The target was a bacterial DUF4387 domain-containing protein.

Target sequence: MRTVPLTELAAVIRSKNAGPYELTLDIIFKREADYLFLKEAGFFTRELFARLYGIAPDQVLNVVYFDPAAAVKATLVRPLVSGALGDTDIYGAQQHAPLLALQVPSPGSGS

Starting minibinder sequence: GLPLTPEIQKILAFMIEVYYFFKQGQDPGGEGLTEDEMIIMVNFQVEAFRKMSLEDKRELYRILLEEVKNQ

Structure prediction before any mutation:
């Protein structure tokens, strides 16, 4: 089983604030086949996102597979920053940055 | 403008469904996919949309936003 960067398979990777303490992550695949392969493998889980963001699995509030758009959406509690107000952006403008380095399994599409 | 043929109407319905899905779970005033995100995604997934001019793709997104605002 080969791995490839998620960025090779995704048409859109984005993050959005979901209120003051939550973050949504959206991954939209270019091709339905790649999406279905990863869905059948159960690759995107609460545990995966928790590991990527350094939070407890119960702080990943939802992981949804949306077949019509070949997309995965995760909602999580943003990693805690110190008690300083407004310091919730410690990852800069790239709150989806952990996803940009993610390697995902591929069924050997190179053949 | 862009004529809303049955094929274009199906693409619009799909775009509306996608827009609401990615708006879901956000605070009131949250947004679905932006114009650029929607065009990129639909281009990969829908051949009929891929064949449209960029001007028509942008017009279809504006129509989508009007539909969303009237809900």
């Amino acid at each position: 089983m080969r791995t490839v960067p998620l960025t090779e398979l995704a048409a859109v990777i984005r993050s959005k604030n979901a209120g003051p303490y939550e973050l949504t992550l959206d991954i939209i695949f270019k091709r339905e086949a790649d999406y279905l392969f990863l869905k059948e493998a159960g690759f995107f889980t609460r545990e995966l996102f928790a590991r990527l963001y350094g939070i407890a699995p119960d702080q990943v509030l939802n992981v949804v597979y949306f077949d019509p758009a070949a997309a995965v959406k995760a909602t999580l509690v943003r990693p805690l920053v110190s008690g300083a107000l407004g310091d919730t952006d410690i990852y800069g403008a790239q709150q989806h940055a952990p996803l940009l380095a993610l390697q995902v399994p591929s069924p050997g599409s190179g053949s | 403008g862009l004529p809303l043929t049955p094929e274009i109407q199906k693409i619009l319905a799909f775009m509306i469904e996608v827009y609401y899905f990615f708006k879901q779970g956000q605070d009131p005033g949250g947004e679905g996919l932006t114009e650029d995100e929607m065009i990129i995604m639909v281009n990969f997934q829908v051949e009929a949309f891929r064949k449209m001019s960029l001007e028509d793709k942008r017009e279809l997104y504006r129509i989508l936003l009007e539909e969303v605002k009237n809900q």

All structures and outcomes described here were computed, not measured.

## Variant 1

F22E/F44Q replaced two binder aromatics. Phe22 (helix 1) contacted target Asp26, Ile28 and Ala71, with a backbone hydrogen bond to Arg14; Phe44 (helix 2) lay against target Ala11 and Lys30. Where these swaps were made, predicted affinity fell sharply. No reliable pose emerged, perhaps because polar side chains covered these largely nonpolar patches poorly.

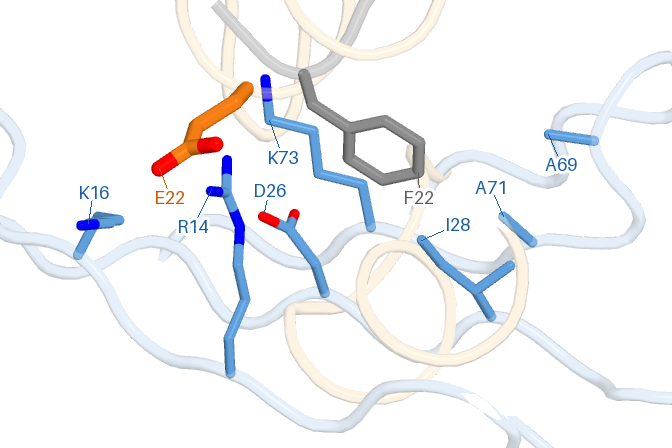
F22E overlaid on the earlier pose (old side chain gray, new orange), with target Asp26, Ile28 and Ala71 in blue. Here and below, any dashes link polar atoms that lie close in one sampled model; the discussion ignores those that don't recur across predictions.

## Variant 2

E17Y/Q26L changed Glu17 (helix 1), which touched target Phe66 and Pro68, and loop residue Gln26, which touched target Lys16. After these swaps, the binder was predicted to hold on far more loosely than the working design, still the starting sequence. Its placement was too uncertain to explain the loss.

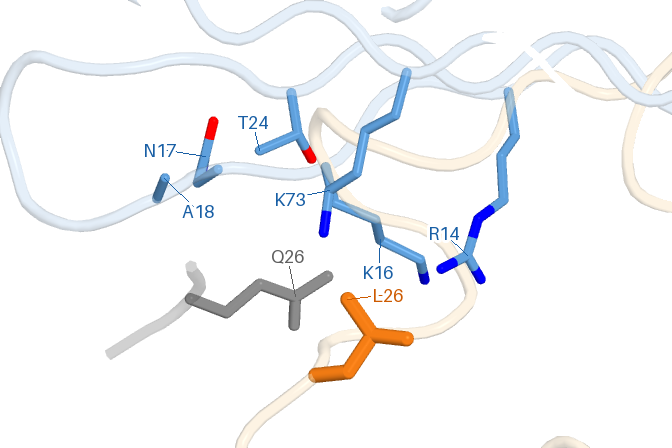
Q26L overlaid on the earlier pose, near target Lys16.

## Variant 3

K23R/E37R altered Lys23 (helix 1), which had no stable contact, and Glu37 (helix 2), which touched target Val12 and formed a salt bridge with Arg14. With both in place, modelled engagement was far worse. No dependable pose was found; reversing the charge beside target Arg14 plausibly turned attraction into repulsion.

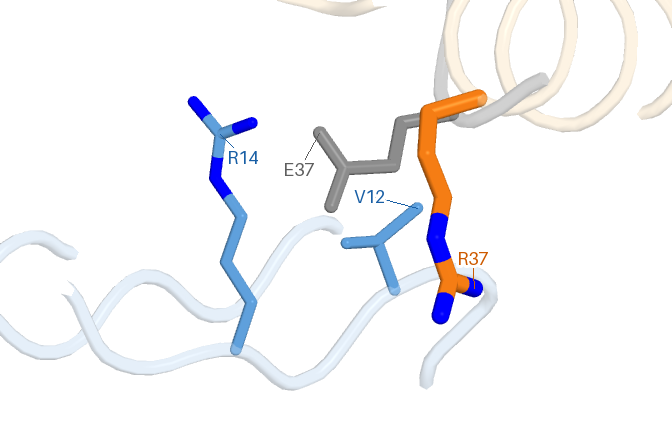
E37R with target Val12 and Arg14.

## Variant 4

F14G/I40W replaced Phe14 (helix 1), which grazed target Pro68, and Ile40 (helix 2), which rested on target Ala11. This pair fell far short of the working design in prediction, and its position was unresolved. Glycine may have destabilized the helix, or tryptophan may have crowded the interface.

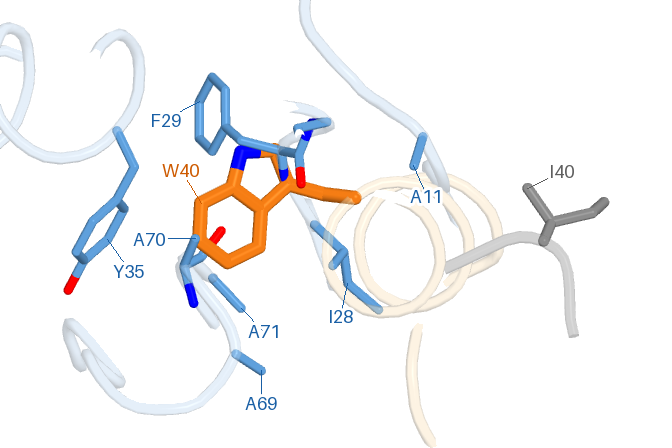
I40W overlaid on the earlier pose, near target Ala11 and Ile28.

## Variant 5

E31D/L33Y changed the binder loop, where Glu31 brushed target Arg14 and Leu33 lay against target Arg14 and Ile28. Where these swaps were made, computed affinity dropped steeply. The binder could not be placed confidently, possibly because the larger, more polar tyrosine fitted poorly into leucine's space.

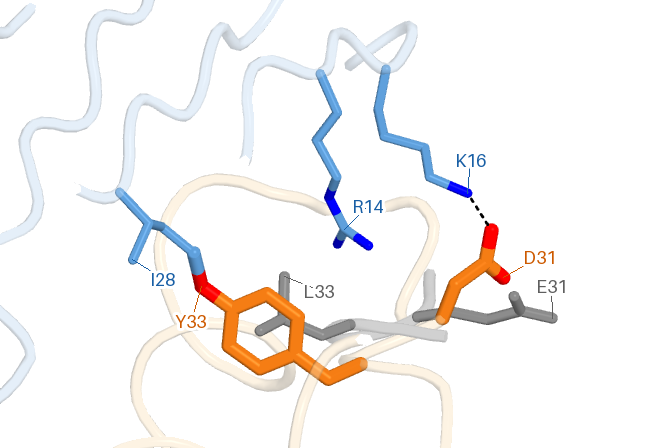
E31D/L33Y with target Arg14, Lys16 and Ile28.

## Variant 6

Q26L/Q45R altered loop residue Gln26, beside target Lys16, and Gln45 (helix 2), which hydrogen-bonded to the backbone of target Phe29 and Ala69. After these swaps, the binder was predicted to hold on far more tightly, and it became the working design.

Leu26 still touched target Lys16, while Arg45 kept glutamine's bonds and also reached the backbone of target Lys30. Binder Met41 gained contact with target Ala69, and binder Phe22 lost its backbone bond to target Arg14. Arginine's long, donor-rich side chain probably suited the backbone carbonyls, and leucine may have suited lysine's aliphatic stem, but neither swap was isolated. The presence of Q26L here suggested that variant 2 suffered from E17Y or from that pairing.

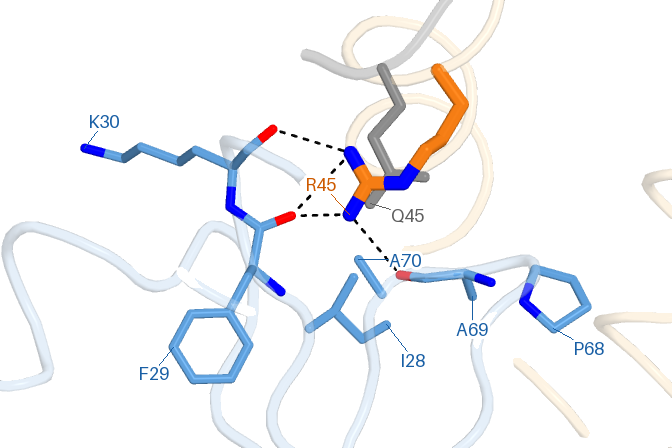
Q45R with target Phe29, Lys30 and Ala69.

## Variant 7

L33D/R45E replaced loop residue Leu33, against target Arg14 and Ile28, and Arg45 (helix 2), bonded to the target backbone at Phe29, Lys30 and Ala69. With both acids in place, predicted engagement was far poorer, and no clear pose emerged. Glutamate cannot donate arginine's hydrogen bonds, and aspartate probably suited target Ile28 poorly.

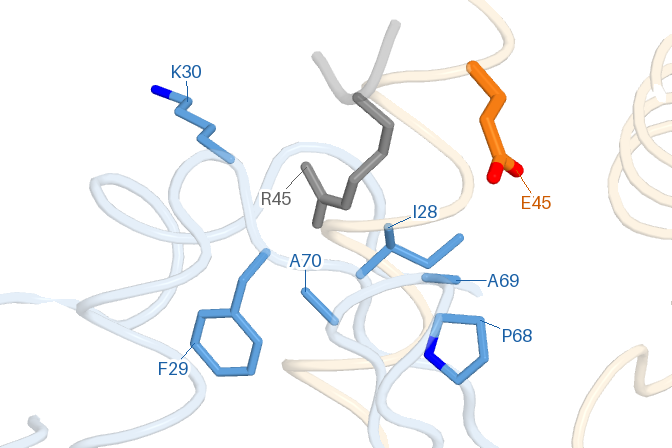
R45E overlaid on the earlier pose, near target Phe29, Lys30 and Ala69.

## Variant 8

F21E/F22K changed neighbors in helix 1. Phe21 contacted target Val64, Phe66 and Lys73, with a backbone bond to the last; Phe22 covered target Asp26, Ile28, Ala69 and Ala71. In prediction, the pair greatly underperformed the working design. Its pose was uncertain, consistent with the cost of burying charges against nonpolar strand residues.

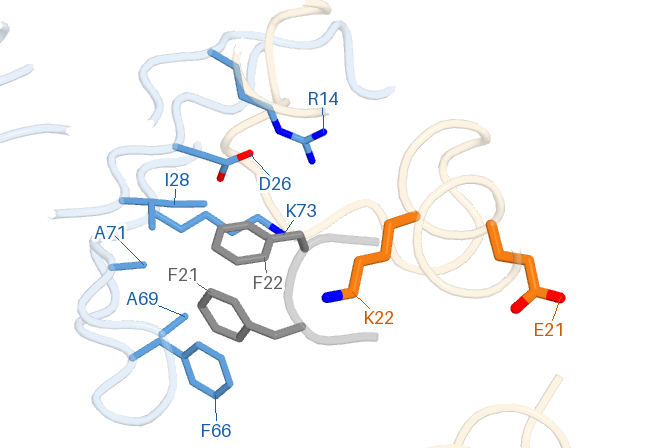
F21E/F22K overlaid on the earlier pose, near target Ile28, Phe66 and Lys73.

## Variant 9

F22G/R45V shortened Phe22 (helix 1), on the target's Ile28 patch, and Arg45 (helix 2), bonded to the target backbone. Where these swaps were made, expected affinity declined steeply. No trustworthy pose remained, presumably because glycine left the patch uncovered, valine offered no side-chain hydrogen bonds, or both.

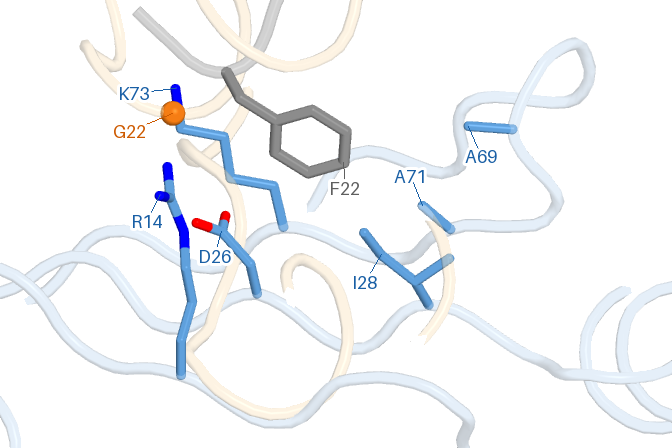
F22G overlaid on the earlier pose, near target Ile28 and Ala71.

## Variant 10

F14I/M41G replaced Phe14 (helix 1), now resting on target Pro68, and Met41 (helix 2), against target Ile28 and Ala69. After these swaps, the modelled hold was far looser than the working design's, with no settled placement. Glycine may have both opened a cavity and weakened helix 2, although F14I could have contributed.

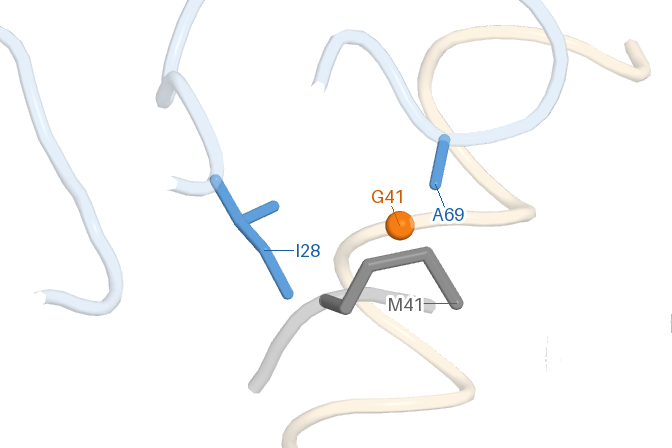
M41G with target Ile28 and Ala69.

## Variant 11

G30E/A48S changed Gly30 (loop) and Ala48 (helix 3), neither of which consistently touched the target. With both in place, predicted engagement improved, and this became the working design. Glu30 formed a salt bridge with target Lys16, Ser48 made no stable contact, and binder Glu17 lost its packing against target Phe66. The new charge pair was the likelier cause, though it was not tested alone.

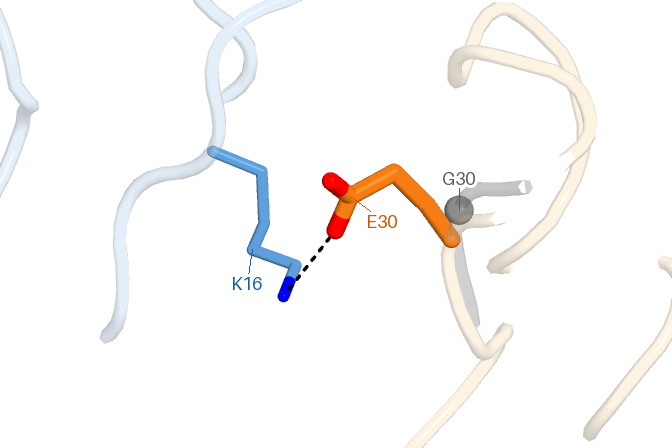
G30E with target Lys16.

## Variant 12

E17D/F22V shortened two helix 1 residues. Glu17 grazed target Phe66 and Pro68; Phe22 covered the target's Ile28 patch and now had a backbone bond to Lys73. The pair ranked far below the working design in prediction.

Asp17 packed against target Phe66 and Pro68. Val22 kept the backbone bond but touched target Arg14 instead of the patch. Binder Phe21 shifted from target Val64 to Ala71 and Val72, binder Met41 lost target Ala69, and binder Glu31 gained a backbone bond to target Arg14. Valine was probably too small to fill the ring's place.

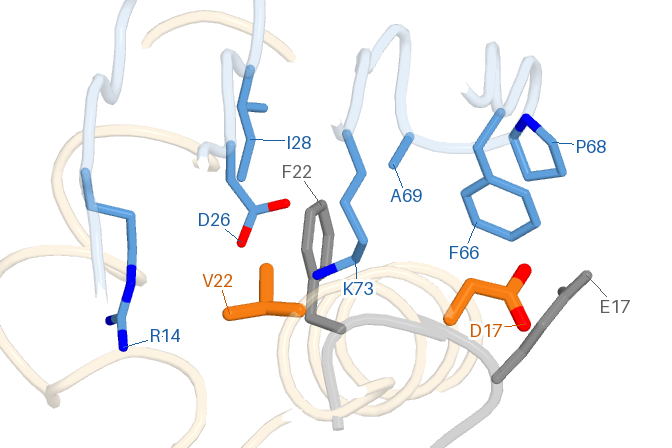
E17D/F22V with target Arg14, Ile28, Phe66 and Pro68.

## Variant 13

N43D/F44Y altered helix 2 at Asn43, which lacked stable contacts, and Phe44, against target Ala11 and Lys30. Where these swaps were made, predicted affinity was roughly preserved, and the working design was retained. Asp43 likewise found no steady partner, and Tyr44 kept the same contacts, suggesting room for a hydroxyl on the ring.

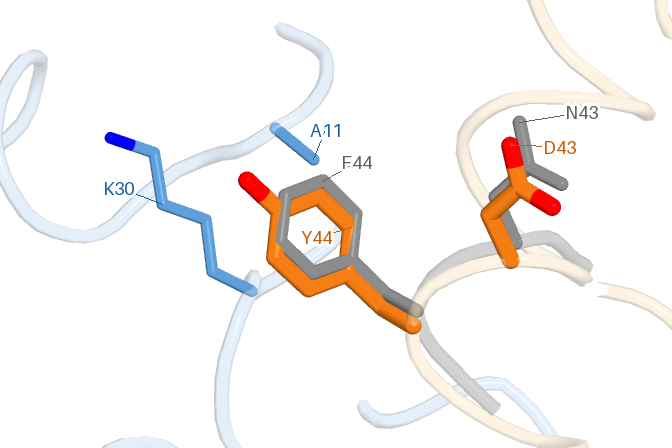
N43D/F44Y with target Ala11 and Lys30.

## Variant 14

F21Y/D27V replaced Phe21 (helix 1), against target Val64, Phe66 and Lys73, and loop residue Asp27, hydrogen-bonded to the backbone of target Gly19. After these swaps, the binder was expected to hold on far more loosely.

Tyr21 kept the packing partners, but Val27 merely touched target Gly19. Binder residues 21 and 24 lost their backbone bonds to target Lys73, and packing against target Ala69 passed from binder Val18 to Arg45. The lost hydrogen bonds may explain the decline, with either swap potentially responsible.

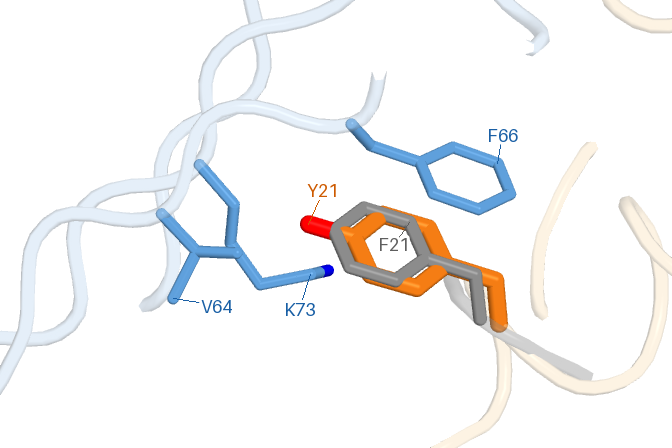
F21Y with target Val64, Phe66 and Lys73.

## Variant 15

F22M/R45M changed Phe22 (helix 1), on the target's Ile28 patch, and Arg45 (helix 2), bonded to the target backbone. With both methionines in place, computed engagement was far worse, and the pose was ill-defined. A flexible nonpolar chain apparently could not replace the flat ring, the hydrogen-bond donor, or both.

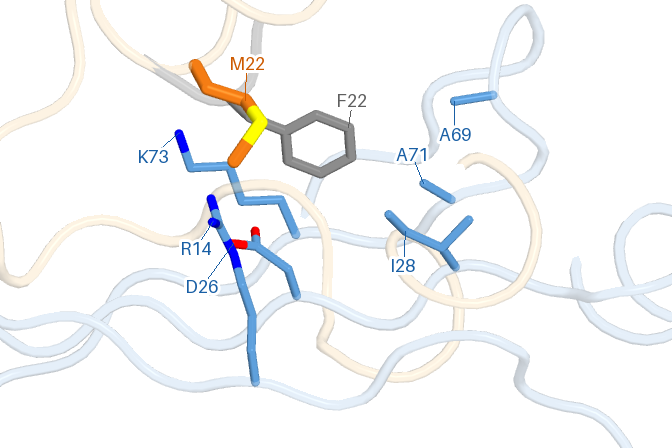
F22M overlaid on the earlier pose, near target Ile28, Ala69 and Ala71.

## Variant 16

L33M/M41Y replaced Leu33 (loop), touching target Ile28, and Met41 (helix 2), touching target Ile28 and Ala69. This pair trailed the working design by a wide predicted margin. No reliable complex was obtained, hinting that shape mattered around target Ile28 as well as hydrophobicity.

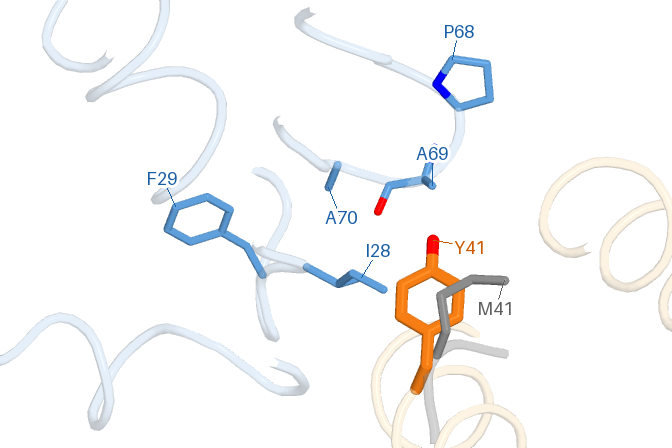
M41Y with target Ile28 and Ala69.

## Overall design and target preferences

The best design was variant 11, carrying Q26L/G30E/Q45R/A48S. It was predicted to bind far better than the start, through a confidently modelled interface.

Final sequence: GLPLTPEIQKILAFMIEVYYFFKQGLDPGEEGLTEDEMIIMVNFRVESFRKMSLEDKRELYRILLEEVKNQ

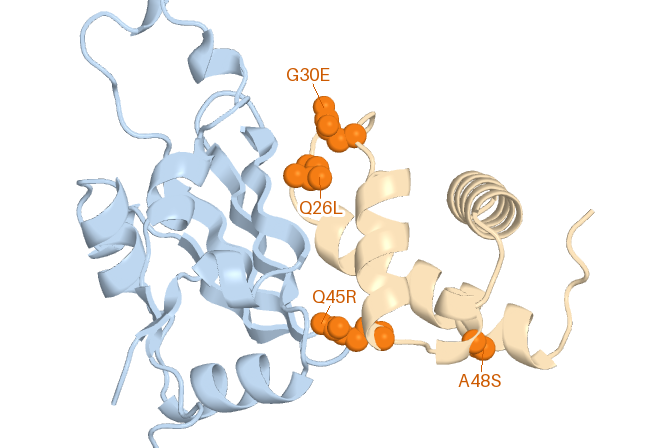
The final complex, with the target pale blue, the binder pale orange and the side chains changed from the start as orange spheres.

Because swaps came in pairs, preferences at single positions remained inferences. The predictions favored a closely fitted nonpolar core: binder Phe21 on target Val64 and Phe66, and binder Phe22, Leu33 and Met41 around target Ile28. Binder Ile40 and an aromatic at position 44, either Phe or Tyr, covered target Ala11.

Around this core, they favored a long hydrogen-bond donor, binder Arg45, for the target backbone at Phe29, Lys30 and Ala69. Binder acids Glu37, Glu30 and Asp27 met target Arg14, Lys16 and the Gly19 backbone, respectively, with binder Leu26 also against that lysine. The predictions disfavored variants that charged, shrank or enlarged core side chains, put glycine in the contacting helices, placed a positive charge opposite target Arg14, or removed the donor at binder position 45.